Changes to a minibinder against a bacterial glyoxalase family protein

A tryptophan in a loop was the most distinctive residue of the site, which otherwise consisted largely of strands. The target was a bacterial glyoxalase/bleomycin resistance protein/dioxygenase, and the binder was a 65-residue minibinder. Every structure and outcome here came from a model's prediction, and none from an experiment.

Target sequence: MKISAVTIVTKRMVTAVRFYQQVGFELHRGGENARFSTFRVGDHHLNLRLADADEPAASSTLIIFAVDDVDETYRLLVERGLQPEFAPRDAVWGERYFHIRDPDGHPISFAEPLQ

Starting binder: MKIQSMVSYDYDDELERYTVTIYTADGRVSTTTIPATPEERRKIDENAPDFLQEAAAAFRRALAQ

A model of the two together, with the target as the first chain:
């Protein structure tokens, strides 16, 4: 059976939790005051780990979500007050996509394969 | 919104490469690596890079075979 997760390091759990809730992911465990939080993302999980105090600030993680409707996703995020870097556009490699950054500066992409 | 798959990229400064992890809808997890100089990494960090997006699309297509 499937159990899968990506873990993102955050310096600020409160803002990170709020961001991923605004994206539309369901908080499963943890929360704003936890050192580790887990979200359901479809049939997968996305984890947030609070960085240690002396841990380097730079993040090395980039995440791409393939979604069923990238235009709908964009519209919902904007309605919820998030600020994608640009509106969805078609790429030469056969996807329609847009980018956003989370509160720690992690690049996050949403893409829909062109059929 | 329904998530079909996730792809994550994690950069390793010492090895100068990304570890790429692909989480498919059927629950499989696949890992590969691609080299990237520190300059390429910085451009990616600054510009939400089309290169990694294109690579992710190719990986997803290959795993659907």
């Amino acid at each position: 059976m499937k159990i899968s997760a990506v873990t993102i390091v955050t310096k600020r759990m409160v803002t990170a939790v709020r961001f991923y809730q605004q994206v539309g992911f369901e908080l499963h465990r943890g929360g704003e005051n936890a050192r580790f939080s887990t979200f359901r993302v479809g049939d997968h999980h996305l984890n947030l780990r609070l960085a240690d105090a002396d841990e380097p600030a730079a993040s090395s993680t980039l995440i791409i979500f393939a979604v069923d409707d990238v235009d709908e996703t964009y519209r919902l995020l904007v309605e919820r007050g998030l600020q994608p870097e640009f509106a969805p556009r078609d790429a030469v490699w056969g996807e329609r996509y847009f980018h956003i950054r989370d509160p720690d500066g992690h690049p996050i992409s949403f893409a829909e394969p062109l059929q | 919104m329904k998530i079909q798959s996730m792809v994550s990229y994690d950069y390793d400064d010492e090895l100068e490469r990304y570890t790429v992890t692909i989480y498919t809808a059927d629950g499989r997890v696949s890992t590969t690596t691609i080299p990237a100089t520190p300059e390429e990494r910085r451009k990616i960090d600054e510009n939400a890079p089309d290169f990694l997006q294109e690579a992710a699309a190719a990986f997803r297509r290959a795993l659907a075979q």

At the start, the binder's first strand paired with the target's backbone along L62, I64 and A66. Binder M1 and I3 lay against a nonpolar patch around target F25, the second strand reached target V6 and H44, and the second helix faced target W93. Each mutant was made from the best design so far, called the parent, and compared with it.

The first mutant was Q53Y, in the binder's second helix, where glutamine lay against target I64 and W93 and hydrogen bonded to S109. In models of the complex, the mutant bound about as favorably as the parent and was not kept. Tyrosine also reached target Y97, H99 and A111 and bonded to E95 instead of S109. The pose shifted, however, and binder K2 lost its hydrogen bonds to target D68, so gains and losses may have cancelled.

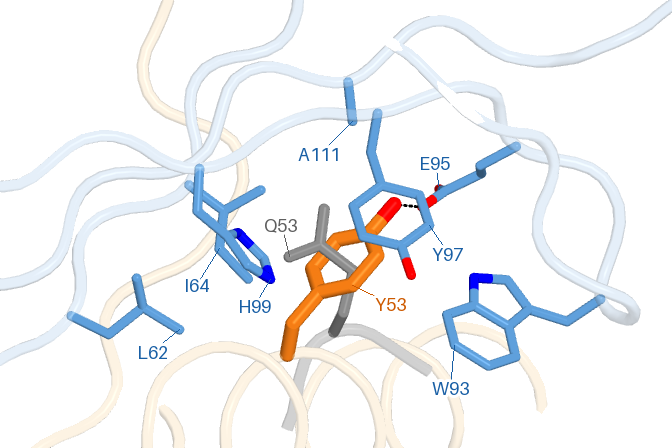
Q53Y near target I64, W93, E95 and Y97, with the old side chain gray, the new one orange and target residues blue. In every panel, a dashed line is a polar contact in that particular model; only those that persist from model to model count as bonds in the text.

Q4T changed a first-strand glutamine that paired with the backbone of target A66 and touched A66 and V67. The predicted verdict was essentially unchanged binding, and the parent stayed. Threonine kept the pairing and traded the packing for another hydrogen bond to the A66 backbone, apparently an even exchange.

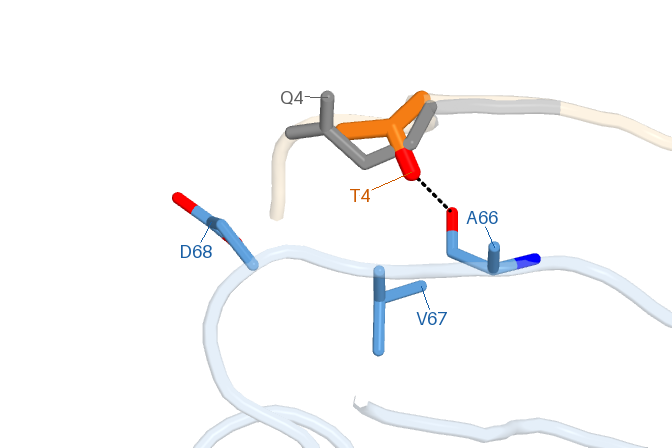
Q4T beside target A66, V67 and D68.

D10H, farther along that strand, replaced an aspartate hydrogen bonded to target T61. The computed affinity held about steady, and the change was dropped. Histidine also bonded to T61, which suggested that this contact did not require a negative charge.

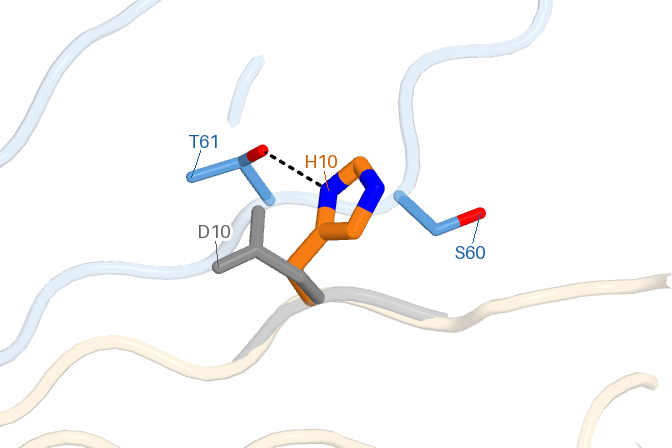
D10H beside target S60 and T61.

The next mutant combined S5W, V7A and P35E. Binder S5 and V7 paired with the backbone of target A66 and I64, respectively, while P35, in the third strand, had no lasting contact. The changes left the binder about equally potent in predicted binding and were not kept. Both pairings survived, with W5 now resting on A66 and A7 on I64, and E35 stayed clear of the target. Because strand pairing uses main-chain atoms, it could plausibly accommodate these very different side chains.

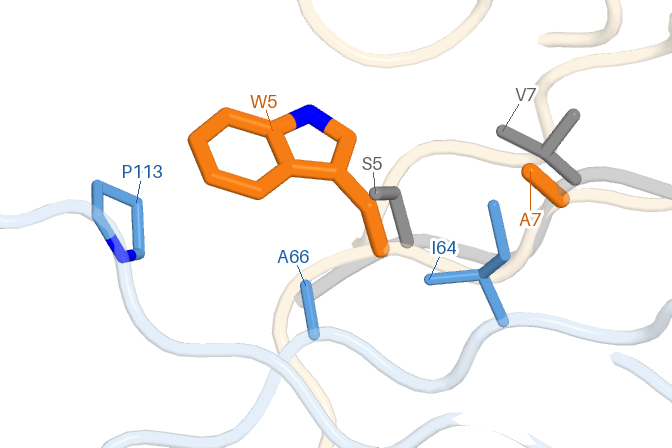
S5W and V7A with target I64, A66 and P113.

V7Y, Y23G and V29N altered each of the binder's strands. V7 paired with target I64, and V29 grazed target S4. Y23 lay across target S4, A5, V6 and H44 and hydrogen bonded to the A5 backbone. In the modelled complex, this mutant bound far less favorably than the parent and was discarded. No reliable pose emerged, so its contacts could not be read. Losing the ring at 23, placing flexible glycine in a strand and crowding position 7 were all possible causes.

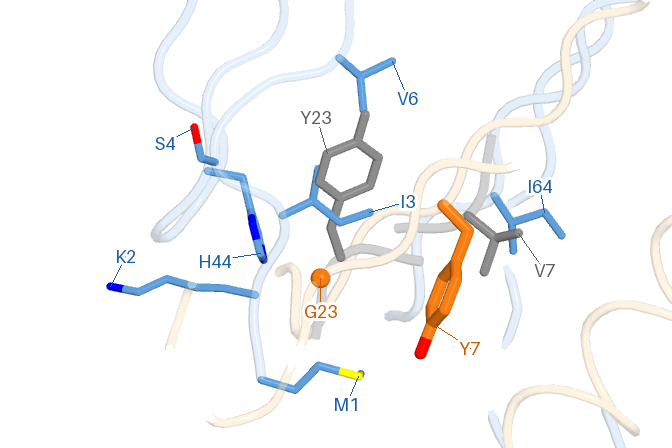
Y23G and V7Y with target S4, V6, H44 and I64.

Y9A shortened a first-strand tyrosine that both paired with target L62 and leaned against it. The computed verdict was improved binding, and this mutant became the parent. Alanine kept the backbone pairing and gave up the packing, while binder V7 settled against target I64. The large ring may have hindered the fit of the paired strands, even though it made a contact of its own.

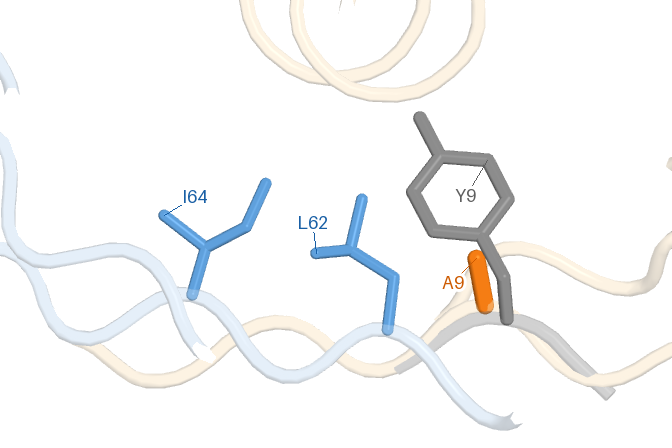
Y9A beside target L62 and I64.

Q4T was then tried on the new parent, where Q4 paired with and touched target A66. The predicted affinity held roughly steady, so glutamine stayed. Threonine again added a hydrogen bond to the A66 backbone in place of packing, with no evident benefit in either background.

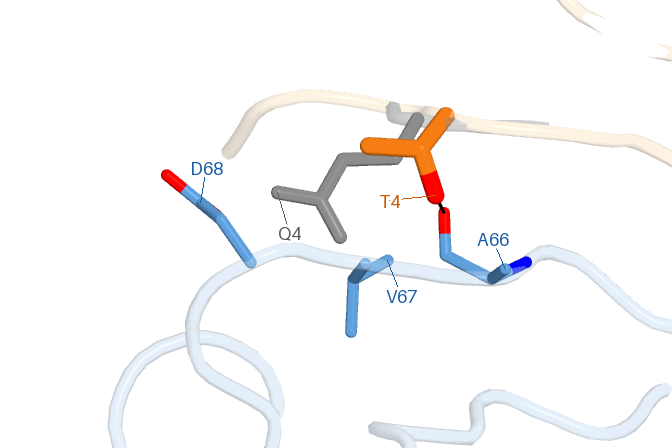
Q4T in the Y9A parent, near target A66, V67 and D68.

A9L, Y23F and R41E came together. A9 paired with target L62, Y23 covered target S4, A5, V6 and H44, and R41, in the first helix, brushed target S60. The changes were predicted to make the binder far less potent at binding, and were rejected. Leucine pressed on target L62 and I64, while binder P49 lost touch with L62. Phenylalanine kept the ring contacts but lacked the hydroxyl that had bonded to A5, and E41 had no stable partner. A penalty for bulk at 9 would fit the Y9A result, but the three effects could not be separated.

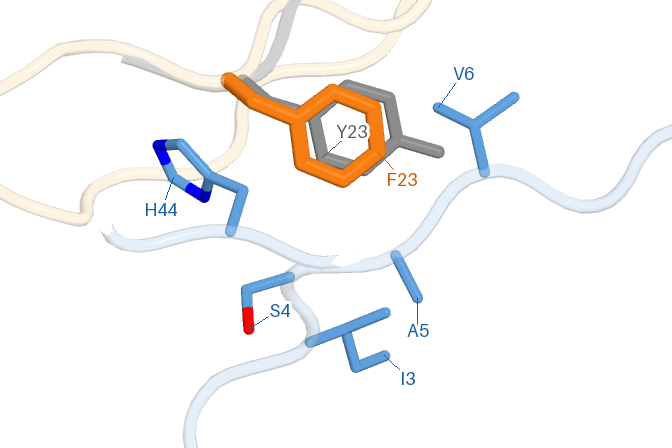
Y23F with target S4, A5, V6 and H44.

R61E reversed the charge of a second-helix arginine that hydrogen bonded to the backbone of target W93. When modelled with the target, the mutant bound about as favorably as the parent, which was retained. Glutamate made no persistent contact, suggesting that the arginine's bond contributed little.

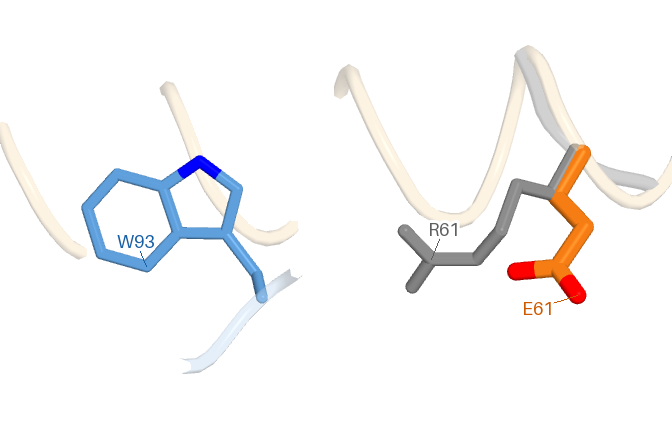
R61E near target W93.

R61L put a nonpolar side chain in place of the same arginine, with its bond to target W93. The predicted verdict was much the same binding, and the change was set aside. Leucine did not engage the target, and binder P49 came away from target L62. Position 61 seemed tolerant, perhaps because water could satisfy the W93 backbone about as well as arginine did.

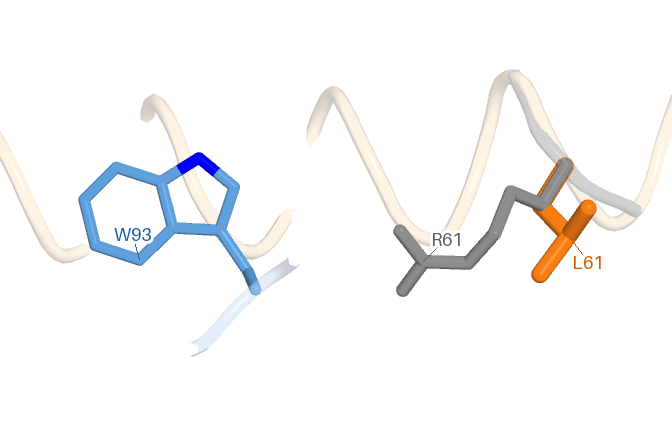
R61L near target W93.

Q4E put a charge on the first strand, where glutamine paired with and rested on target A66. The expected affinity stayed about level, and the parent stood. Glutamate, similar in shape, preserved both interactions. Together with Q4T, this suggested that position 4 worked mainly through its backbone.

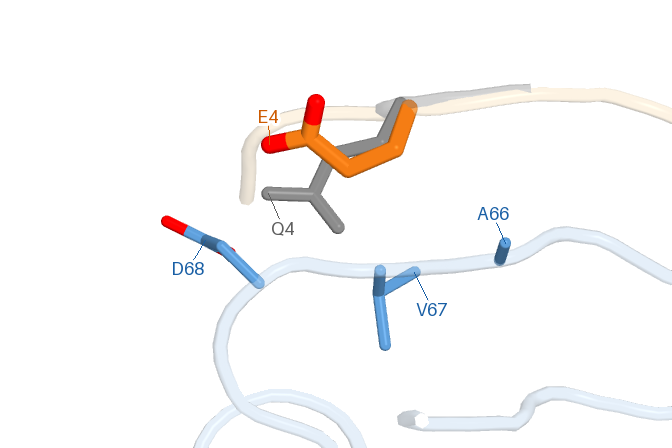
Q4E beside target A66, V67 and D68.

V7I, E46R and A48R followed. V7 paired with and lay against target I64, whereas E46 in the first helix and A48 in the second had no regular target contact. The changes made the binder more potent in predicted binding, and all were carried forward. I7 kept the same interactions, and neither arginine found a steady partner, so the contacts did not explain the gain. Isoleucine may have fitted I64 more fully, or the added positive charge may have suited a target rich in acidic residues.

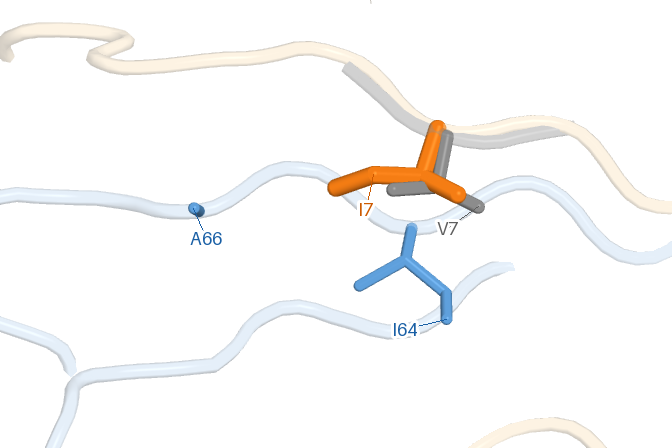
V7I with target I64 and A66.

Another mutant joined D10E, R28Y and D50P. D10 touched and hydrogen bonded to target T61, R28 in the third strand skimmed target H44, and D50 in the second helix rested on target W93. In models of the complex, it bound far less favorably than the parent and was dropped. E10 lost the bond and scarcely reached S60 and T61, Y28 remained marginal, and P50 still met W93. A new backbone bond from binder A25 to target D43 did not compensate. Glutamate may have been too long for T61, or a proline directly after binder P49 may have strained the helix.

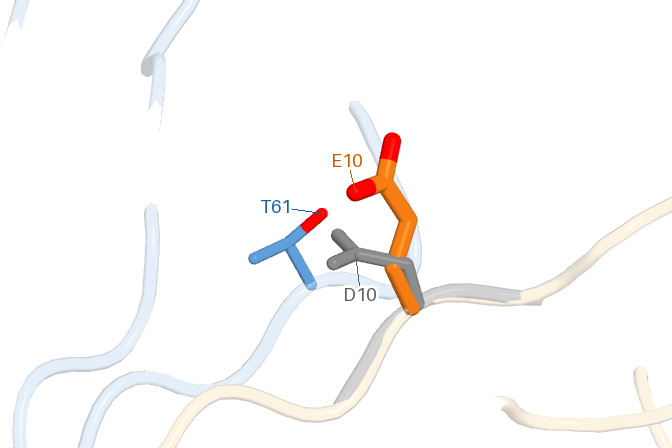
D10E beside target T61.

S8V replaced a first-strand serine that sat against target V6. The computed verdict was improved binding, making this the new parent. Valine touched the same residue, and its branched, nonpolar side chain probably suited both the strand and that neighbor better. Binder D10 gained hydrogen bonds to target S60 and the T61 backbone, and binder R48 took over from R41 in bonding to S60. Binder M6 lost its contact with target V41.

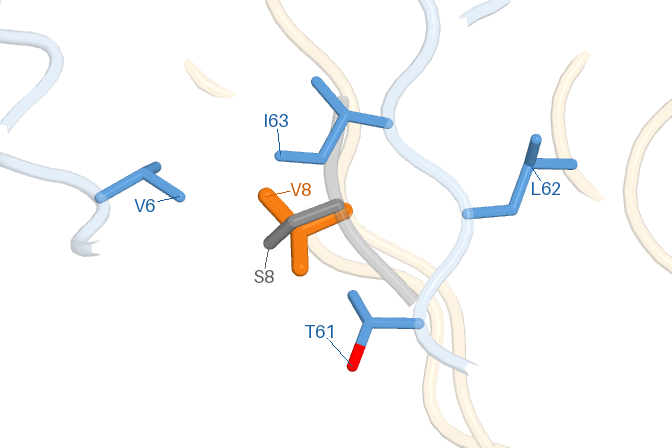
S8V among target V6, T61, L62 and I63.

Q4E, I7A and R48L were combined next. Q4 paired with target A66, I7 paired with and lay on target I64, and R48 touched and hydrogen bonded to target S60. The predicted affinity declined, and the parent was kept. The strand slid by two residues, so that E4 paired with target I64 and A7 with target L62, and binder K2 lost its bonds to target D68. L48 touched S60 without bonding to it. Q4E and alanine at 7 had each been tolerated earlier, so the cost may have depended on this background or on losing the arginine.

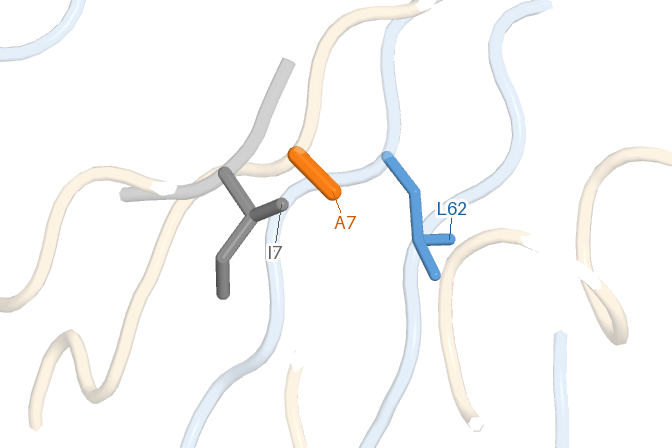
I7A near target L62, with the old binder laid onto the new pose.

Y23V, D50S and A57K involved the second strand and second helix. Y23 covered target S4, V6 and H44, D50 touched target W93 and bonded to Y97, and A57 lightly met target W93 and E95. The changes were expected to leave the binder far less potent at binding, and none was kept. V23 retained only H44, S50 lost the Y97 bond and hardly reached W93, and K57 found no partner. Binder M6 also left target V6, and D10 lost its recently gained bonds. Thinner packing around both V6 and W93 was a likely cause, though no change was tested alone.

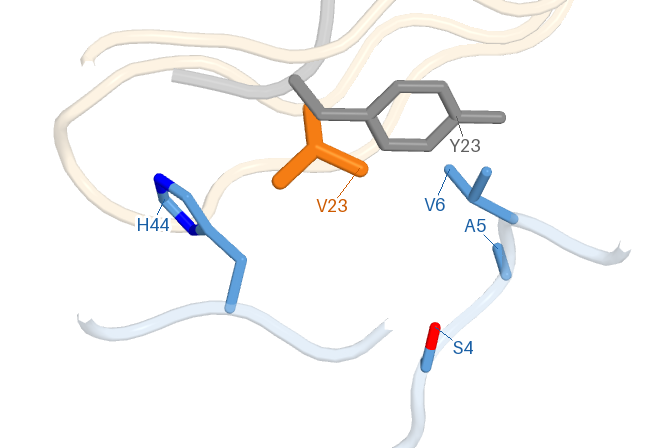
Y23V with target S4, A5, V6 and H44.

I7V removed one carbon from the isoleucine that paired with and rested against target I64. In the modelled complex, the mutant bound less favorably than the parent, so isoleucine stayed. The strand slid again, pairing V7 with target L62 and binder Q4 with target I64, and binder K2 moved its pairing from target D68 to A66. Isoleucine probably helped hold the strand in register in this parent, although smaller residues had managed that in earlier designs.

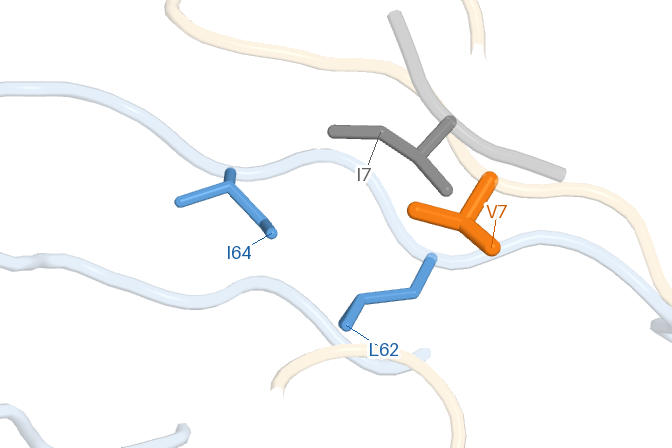
I7V near target L62 and I64, with the old binder laid onto the new pose.

E54Q neutralized a second-helix glutamate lying against target W93. The predicted verdict was about unchanged binding, and the parent remained. Glutamine touched W93 as well, and binder M6 regained target V41. The tryptophan contact appeared not to depend on charge.

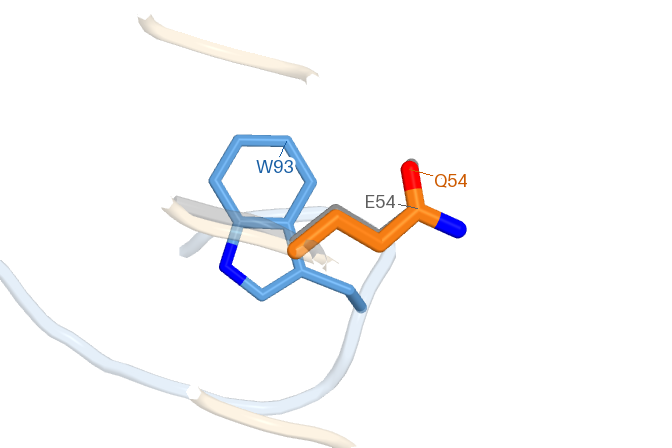
E54Q beside target W93.

The best design overall was the parent established by S8V, carrying V7I, S8V, Y9A, E46R and A48R. Its predicted binding was far better than that of the starting binder, and its interface was modelled with confidence.

Final binder: MKIQSMIVADYDDELERYTVTIYTADGRVSTTTIPATPEERRKIDRNRPDFLQEAAAAFRRALAQ

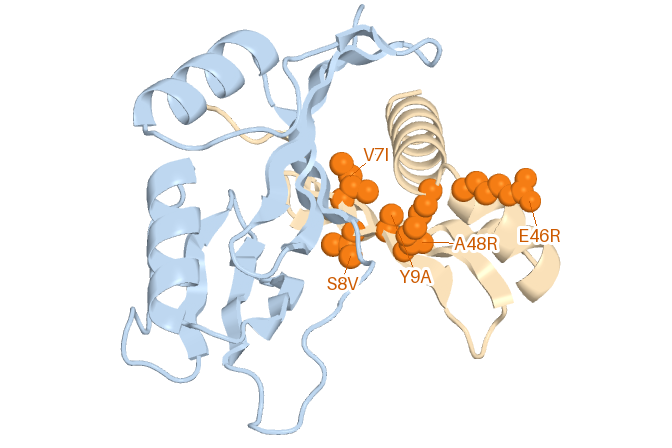
The whole final complex, with the target pale blue, the binder pale orange and the side chains that differ from the start as orange spheres.

Taken together, the predictions favored a binder strand paired in register with target L62, I64 and A66, with binder K2 bonded to target D68. Along it they preferred isoleucine at 7 against target I64, valine at 8 against target V6, and a small alanine at 9 opposite target L62. Aspartate or histidine at 10 supplied a hydrogen bond to target T61. Nonpolar binder M1, I3, M6 and L52 also lined the interface, though they were never varied.

Beyond the strand, the favored design had tyrosine at 23 across target S4, V6 and H44, arginine at 48 bonding to target S60, and aspartate at 50 by target W93 and Y97, although the evidence for these came only from combined changes. Positions 4, 53, 54 and 61 accepted the single changes tried without clear gain. The predictions argued against shrinking position 7 in the final strand and, less certainly, against bulk at 9, losing the tyrosine at 23, or placing proline or serine at 50.